# Fitting an antibody to an XRE family regulator

How does a binder grip a patch where charged side chains, nonpolar groups and exposed backbone lie side by side? Covering nonpolar surface is generally favorable, but any polar group buried along with it needs a partner to replace the water it loses. That is the problem posed by the helices and loops at this site on an XRE family transcriptional regulator from Alphaproteobacteria.

Target sequence: MAKLQIQFGNLVASHRRRCGLTQAALAEQIDLSEDMIARIEAGGTGASFKTIGKLADALGVTAAALFDDTVGLTDNDNPELAVLRSRLAKLSPSDVKWLSGIVDAALTPRR

Starting antibody Fv: VH: QVQLQESGPGLVAPSQSLSITCTVSGFSLSISIINWVRQPPGKGLEWLGMILSKGYTNYNSALKSRLSISKDNSKSQVFLKMNSLHTDDTARYYCARMIHFGGFYWGQGTTLTVSS VL: DIVLTQSPASLSASVGETVTITCRASGNIGSFLAWYQQKQGKSPQLLVYYTSRLADGVPSRFSGSGSGTQYSLKINSLQPEDFGSYYCQHQFQAPPTFGGGTKLEIK

Computed backbone of the complex, before any changes:
């Protein structure tokens, strides 16, 4: 729970910086106080679904981009993973779901 | 399918003004960020500015006094205006859609020549 | 502003070779780094975004990597259509700036 709020806050701050907005300017755009934006970005509070929607719209991103935790996955340390991701990206959602099931079965803990 | 298409005057005299229109399709301009970039002949890419989903703008600080970016969400159009043109403004001008994690999808660009 | 230094400025290689282009940032850019390919007379085309994510339709012989201030684009088994110019760009903060480009030529 606290980890999710920190991750969300970090991504809100990241997208805000990409937009060239101060915390005050973002707060003005979505009718929140600057202090509320600062608390959100610091991971000190969550946000309602309505607030998440307002943030996404103001920052020009989907709501999913405010929670995407693929940052820092080690593609640069594992080039085979990068190749696999690229191959999977070309598949249909149903094919990916099927492959995920195979991976889950292969990785089921051995007792 | 995401598309951006620029249209502009082609040739303009020095000291005049430039107006370029970017027409978009395949996405909603009202929740998107559009950037403008130029490329002088044989040279690299120079960012000019952006317009945010709610209409806020940011400009290249060196060009800020001469630039204006606006949009009309209902027409799916973004507008670049640049005043007081000089020959150094000769370039190909692009509009581009910013994506969530650090990329642009580019239009085809339109060439501006500033010549007496 | 964050400055991106791209190297080499030009590179000659043969079809079938593997090449690496680098992009160094003047400050940490948090993996917000994209790579573009530009053919002569054409607009830039997105290859890689967020350091390592391939754009749709980009062949798997392209890969991106890096973190912090150091980033790379790798092209395995060069094809004739891969020759052209390559640019890196950050979007960690405004203004989003570009590297100076790398011209990849056939040997």

The prefixes H: and L: mark the antibody's heavy and light chains, and residues without a prefix belong to the target. Numbering runs sequentially along each chain. Structures and outcomes alike are computed, and none has been checked by experiment. Each mutant is built on the best design so far and compared with it.

## Aspartate in place of H:Ile33

Q: What happens with aspartate in place of H:Ile33, in CDR-H1?

A: The predicted loss is large. Isoleucine rests against Gly60, whereas the mutant cannot be placed reliably on the target. Glycine offers no side chain to pair with a charge, so the cost may come from burying a carboxylate where a nonpolar group sat. Isoleucine stays.

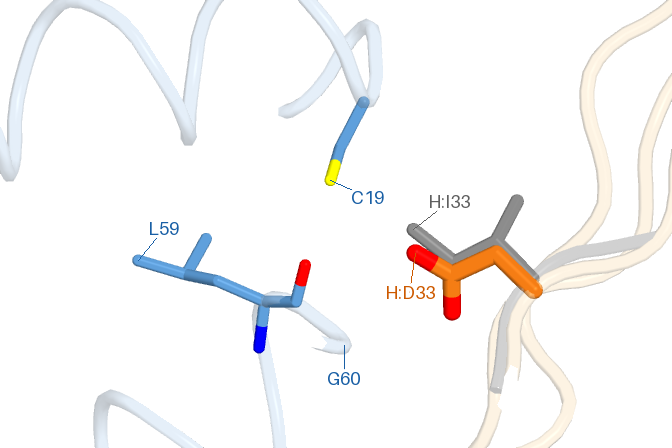
Aspartate in place of H:Ile33, overlaid on the earlier pose near Cys19, Leu59 and Gly60, with the old side chain gray, the new one orange and target residues blue. Each close-up shows one of several predicted models, with close polar atoms joined by dashes; the text counts only contacts that most of the models share.

## Tyrosine in place of H:Asn58

Q: How does tyrosine in place of H:Asn58, in CDR-H2, affect binding?

A: Predicted binding is much weaker. Asparagine hydrogen-bonds to the backbone of Cys19, while tyrosine finds no lasting contact. Elsewhere L:Tyr49 reaches Gly72, but L:Phe32 stops packing on Arg18. The short amide probably meets the backbone at a distance that the long aromatic side chain cannot match, and it is retained.

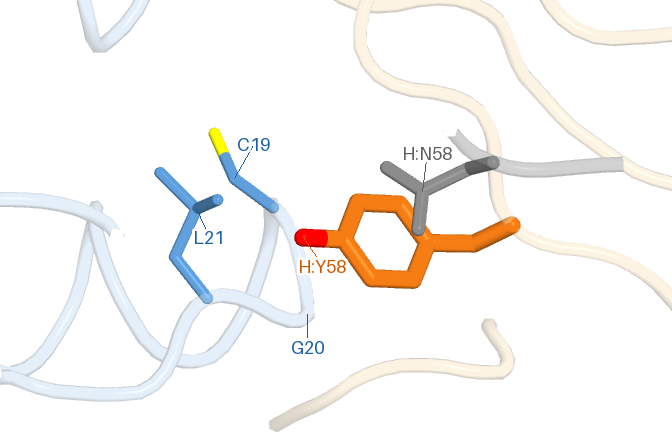
Tyrosine in place of H:Asn58, with Cys19, Gly20 and Leu21.

## Leucine in place of H:Tyr56

Q: What follows from leucine in place of H:Tyr56, in the same loop?

A: The replacement is predicted to be neutral. Tyrosine lies against Leu21, and leucine leans on Gln29 instead. One packing contact seems to compensate for the other, suggesting that the ring is not essential. With nothing gained, tyrosine remains.

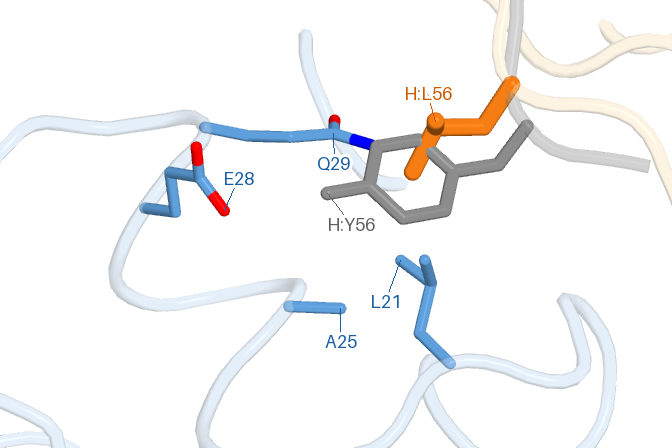
Leucine in place of H:Tyr56, with Leu21, Ala25, Glu28 and Gln29.

## Lysine in place of L:Arg53

Q: Does lysine in place of L:Arg53, in CDR-L2, make a difference?

A: Predicted binding is essentially unchanged. Both side chains pack against Thr70, and lysine adds a hydrogen bond to its backbone. The backbone of H:His100 also gains one to His15. Either long, positive residue apparently serves here, and new hydrogen bonds need not bring a net benefit. Arginine is kept.

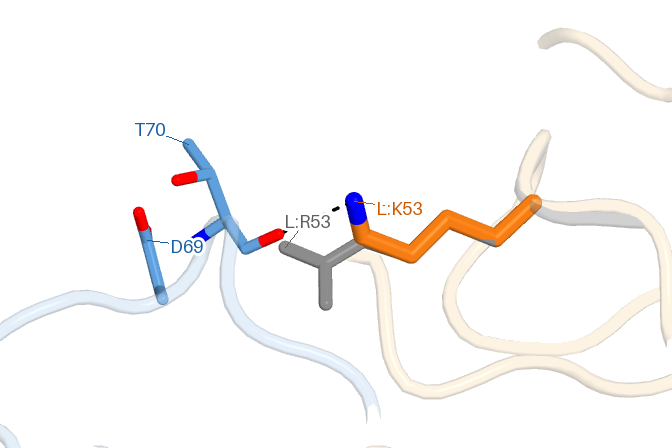
Lysine in place of L:Arg53 near Asp69 and Thr70, with the old binder overlaid on the new pose.

## Glutamine in place of H:His100

Q: What is the effect of glutamine in place of H:His100, in CDR-H3?

A: This is a predicted gain. Histidine packs against Val61, Thr62 and Ala65, and its backbone hydrogen-bonds to Arg18. Glutamine gives up the Ala65 and Arg18 contacts but keeps the other packing, and it hydrogen-bonds to both the backbone and side chain of Thr62. Next door, H:Phe101 picks up Leu11.

A flexible amide can donate and accept hydrogen bonds, which probably suits this threonine better than a rigid ring does. The mutant becomes the best design so far, and H:Gln100 is carried forward.

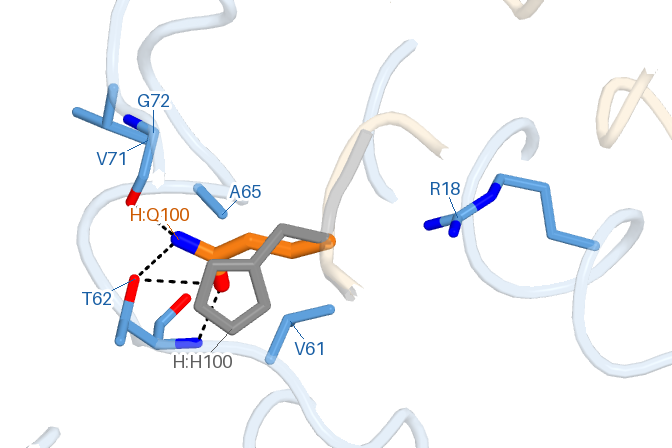
Glutamine in place of H:His100 among Arg18, Val61, Thr62, Ala65, Val71 and Gly72, with the old binder overlaid on the new pose.

## Lysine in place of H:Ser53

Q: How does the design fare with lysine in place of H:Ser53, in CDR-H2?

A: The change is predicted to be deleterious. Serine hydrogen-bonds to the backbone of Asp57 and Ala58, at the end of a helix. Lysine trades these bonds for packing and a salt bridge with Asp57. Meanwhile H:Ile33 loses Gly60, and H:Lys54 no longer packs on Gln29 or Ala58. The longer side chain may hold the loop away from the surface, costing more than the charge pair returns. Serine stays.

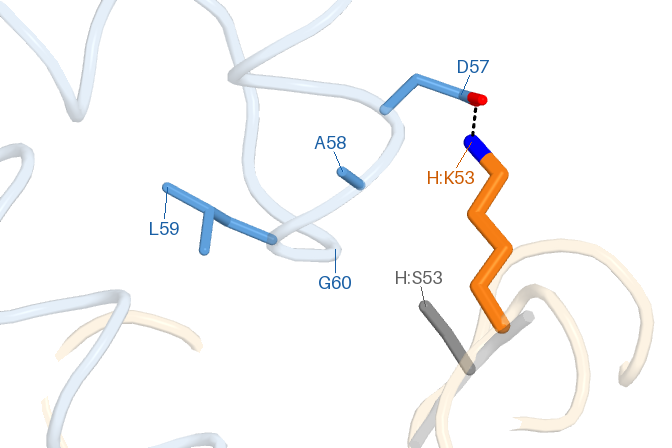
Lysine in place of H:Ser53, with Asp57, Ala58, Leu59 and Gly60.

## Proline at H:52, serine at H:102 and tyrosine at L:92

Q: What comes of combining proline in place of H:Leu52, serine in place of H:Gly102 and tyrosine in place of L:Phe92?

A: Together they bring a large predicted loss. Leucine covers Cys19 and Leu21, but proline makes no stable contact. Position H:102 goes from grazing Arg18 to grazing Leu73. Tyrosine preserves phenylalanine's packing on Arg17 and adds a hydrogen bond to it through its own backbone.

The binder also shifts: H:Ile33 moves from Gly60 to Cys19, H:Gln100 meets His15, H:Phe101 meets Ser14, and H:Ser53 loses its bonds to the target backbone. Disruption of CDR-H2 by proline is plausible, though no replacement is tested alone. None is kept.

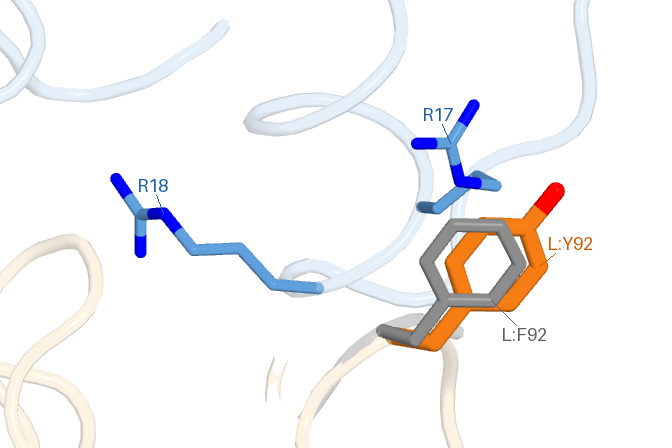
Tyrosine in place of L:Phe92, with Arg17 and Arg18.

## Glycine in place of L:Tyr49

Q: What does glycine in place of L:Tyr49, a framework residue, do?

A: It leaves predicted binding about where it was. In the best design so far, tyrosine packs against Leu73 and hydrogen-bonds to its backbone, while glycine hardly reaches it. However, L:Arg53 now packs on Leu73, L:Asp56 forms a salt bridge with Arg85, and H:Gln100 touches Ala65. These contacts may offset the missing ring. The replacement is not adopted.

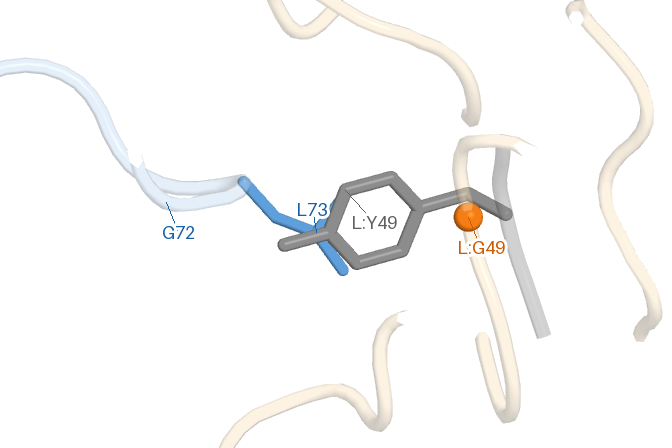
Glycine in place of L:Tyr49, with Gly72 and Leu73.

## Phenylalanine in place of H:Tyr105

Q: And phenylalanine in place of H:Tyr105, in CDR-H3?

A: No appreciable change is predicted. Tyrosine only brushes Leu73, whereas phenylalanine packs against it, and H:Gln100 again picks up Ala65. A ring without a hydroxyl is a natural partner for leucine, but contact with Leu73 seems to count for little. Tyrosine remains.

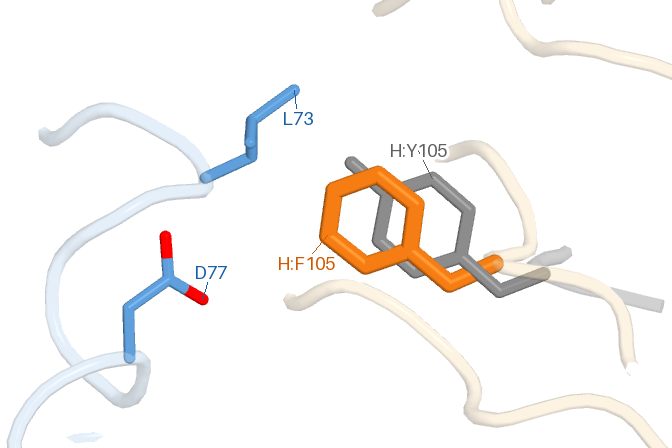
Phenylalanine in place of H:Tyr105, with Leu73 and Asp77.

## Proline at H:52, aspartate at H:97 and tryptophan at H:99

Q: What results from proline in place of H:Leu52, aspartate in place of H:Arg97 and tryptophan in place of H:Ile99?

A: Predicted binding is far weaker. No dependable model of the complex emerges, so only the original contacts can guide an explanation. Leucine packs on Cys19 and Leu21, and arginine forms a salt bridge with Asp77. Isoleucine touches Leu73 while its backbone hydrogen-bonds to Arg18.

Proline could distort its loop, aspartate could repel Asp77, and tryptophan could crowd the interface. Their effects cannot be separated, and the whole set is dropped.

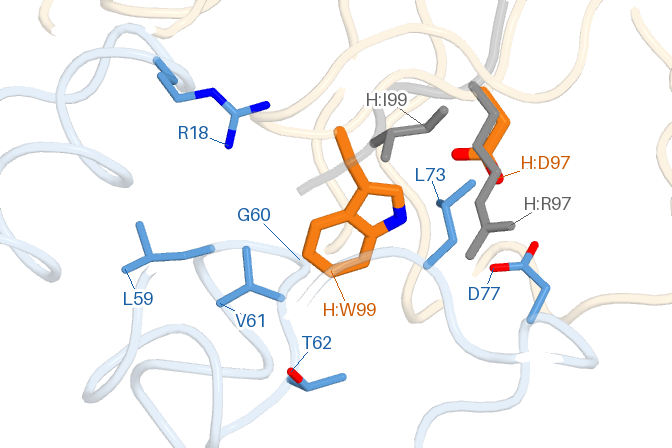
Tryptophan in place of H:Ile99 and aspartate in place of H:Arg97, overlaid on the earlier pose near Arg18, Leu59 to Thr62, Leu73 and Asp77.

## Asparagine at H:31, methionine at H:52 and leucine at L:92

Q: How does a mutant fare with asparagine in place of H:Ile31, methionine in place of H:Leu52 and leucine in place of L:Phe92?

A: The combination is predicted to be strongly deleterious. Position H:31 has only glancing contact before and after, and methionine preserves the packing on Cys19 and Leu21. At L:92, phenylalanine lies against Arg17, but leucine merely skims Ser14, Arg17 and Arg18. Also gone are the hydrogen bonds from H:Asn58 to Cys19 and from L:Gln91 to Arg18, along with the packing of L:Phe32 on Ser14.

A looser hold on this helix may explain the loss, though it cannot be assigned to one replacement. None is carried forward.

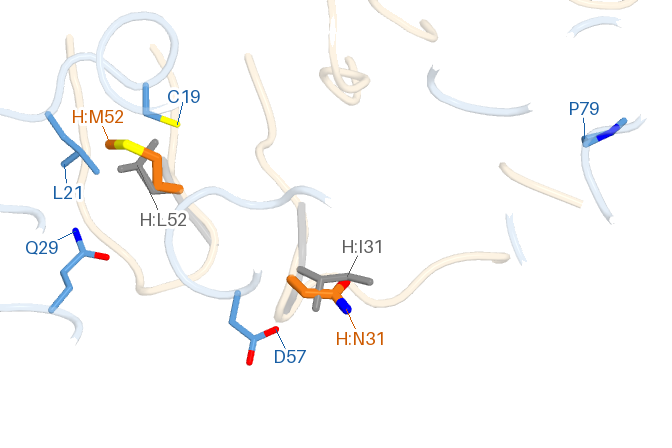
Methionine in place of H:Leu52 and asparagine in place of H:Ile31, with Cys19, Leu21, Gln29, Asp57 and Pro79.

## Phenylalanine at H:54, tryptophan at L:32 and aspartate at L:91

Q: What happens with phenylalanine in place of H:Lys54, tryptophan in place of L:Phe32 and aspartate in place of L:Gln91?

A: Predicted binding is stronger. At H:54, phenylalanine forgoes lysine's hydrogen bond to the Gln29 backbone, keeps the packing on Gln29 and Ala58, and adds Leu21. At L:32, contact with Ser14 and Arg18 gives way to contact with His15, Arg18 and Val71. At L:91, the side-chain hydrogen bond to Arg18 becomes a salt bridge, and the backbone hydrogen bond persists.

The binder settles differently as well. The H:Gln100 backbone bonds to Arg18, L:Tyr50 packs on Val71 and L:Arg53 hydrogen-bonds to Thr70, while H:Phe101 leaves Leu11, His15 and Asp69. Broader nonpolar coverage and a countercharge for Arg18 are both plausible contributors, but the credit belongs to the set. All three replacements enter the best design so far.

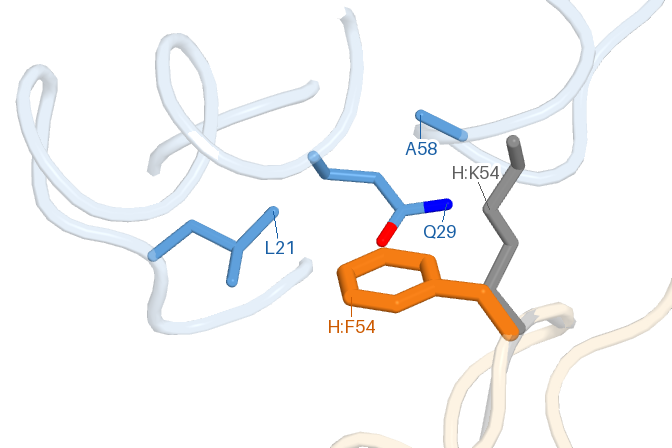
Phenylalanine in place of H:Lys54 near Leu21, Gln29 and Ala58, with the old binder overlaid on the new pose.

## Leucine in place of H:Ile99

Q: Does leucine in place of H:Ile99, in CDR-H3, alter binding?

A: The swap is predicted to be neutral. Either residue hydrogen-bonds to Arg18 through its own backbone, which probably explains why a side chain of similar size makes little difference. Isoleucine is retained.

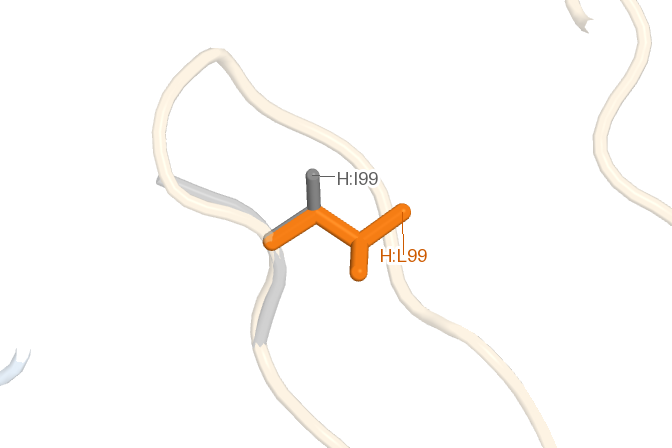
Leucine in place of H:Ile99, with the old binder overlaid on the new pose and no target residue near enough to be drawn.

## Proline at H:54, phenylalanine at L:50 and glutamine at L:54

Q: What follows from proline in place of H:Phe54, phenylalanine in place of L:Tyr50 and glutamine in place of L:Leu54?

A: The result is a predicted loss. Proline still touches Ala58 but gives up Leu21 and Gln29. At L:50 the ring stays on Val71, but with the hydroxyl goes the hydrogen bond to the Gly72 backbone. Neither residue at L:54 engages the target consistently. The reduced packing and the missing bond could each contribute, and the mutant is set aside.

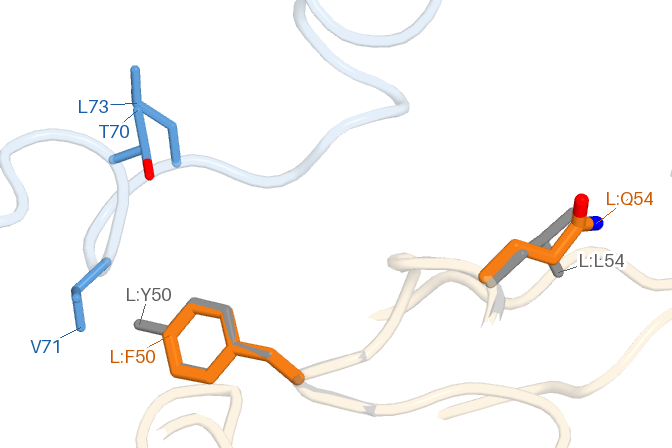
Phenylalanine in place of L:Tyr50 and glutamine in place of L:Leu54 near Thr70, Val71 and Leu73, with the old binder overlaid on the new pose.

## Aspartate in place of H:Met98

Q: What is the effect of aspartate in place of H:Met98, in CDR-H3?

A: Predicted binding weakens sharply. Methionine only grazes Arg18, yet the mutant yields no trustworthy binding arrangement. So slight a contact does not explain the result. Methionine may support the loop's shape, or a charge may be hard to bury here even near an arginine. Methionine stays.

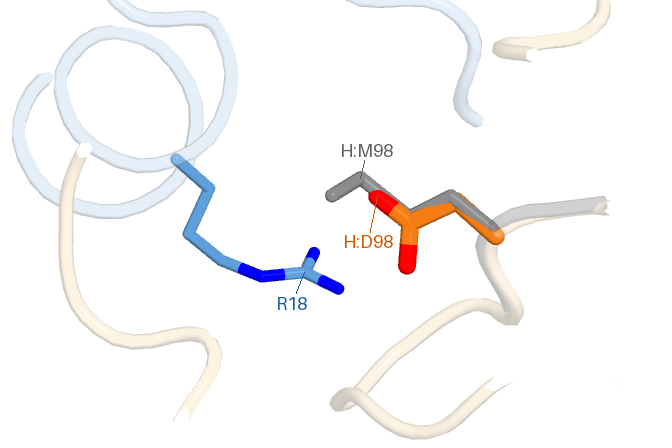
Aspartate in place of H:Met98, overlaid on the earlier pose beside Arg18.

## What this target wants from a binder

The best design overall carries H:Phe54, H:Gln100, L:Trp32 and L:Asp91. Its predicted binding is far stronger than that of the starting antibody, and its interface is modelled with confidence.

Final Fv: VH: QVQLQESGPGLVAPSQSLSITCTVSGFSLSISIINWVRQPPGKGLEWLGMILSFGYTNYNSALKSRLSISKDNSKSQVFLKMNSLHTDDTARYYCARMIQFGGFYWGQGTTLTVSS VL: DIVLTQSPASLSASVGETVTITCRASGNIGSWLAWYQQKQGKSPQLLVYYTSRLADGVPSRFSGSGSGTQYSLKINSLQPEDFGSYYCQHDFQAPPTFGGGTKLEIK

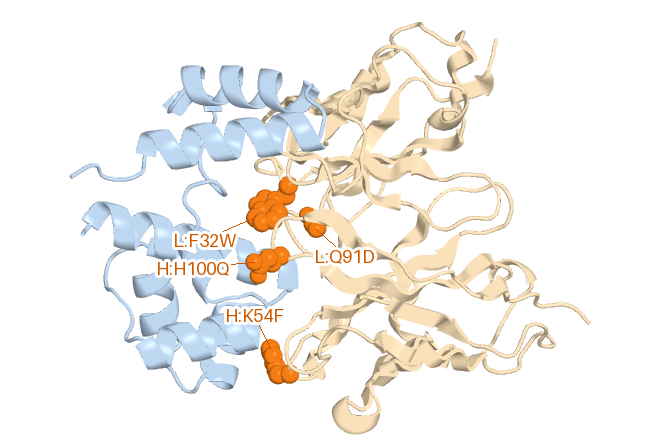
The whole final complex, with the target pale blue, the binder pale orange and the side chains that differ from the start as orange spheres.

The predictions favor surrounding Arg18 with a carboxylate at L:91, a broad ring at L:32, and backbone hydrogen bonds from L:91, H:99 and H:100. Beside it, Arg17 is held by L:Phe92, L:Gln93 and the backbone of L:Ala94. Nonpolar side chains cover Cys19 and Leu21, notably H:Met50, H:Leu52 and H:Phe54. Support for the residues at H:54, L:32 and L:91 comes from their combined effect.

Polar spots appear to suit neutral partners of the right length: glutamine at H:100 for Thr62, serine at H:53 for the backbone of Asp57 and Ala58, and asparagine at H:58 for the backbone of Cys19. Conservative changes at H:56, H:99, H:105 and L:53 are predicted to matter little, as is removing the ring at L:49.

The predictions argue against aspartate at H:33 or H:98, lysine at H:53 and tyrosine at H:58. Proline in CDR-H2 also warrants caution, although it appears only alongside other replacements. Above all, they favor adding a charge pair or extra packing only where the neighboring contacts can largely be kept or replaced.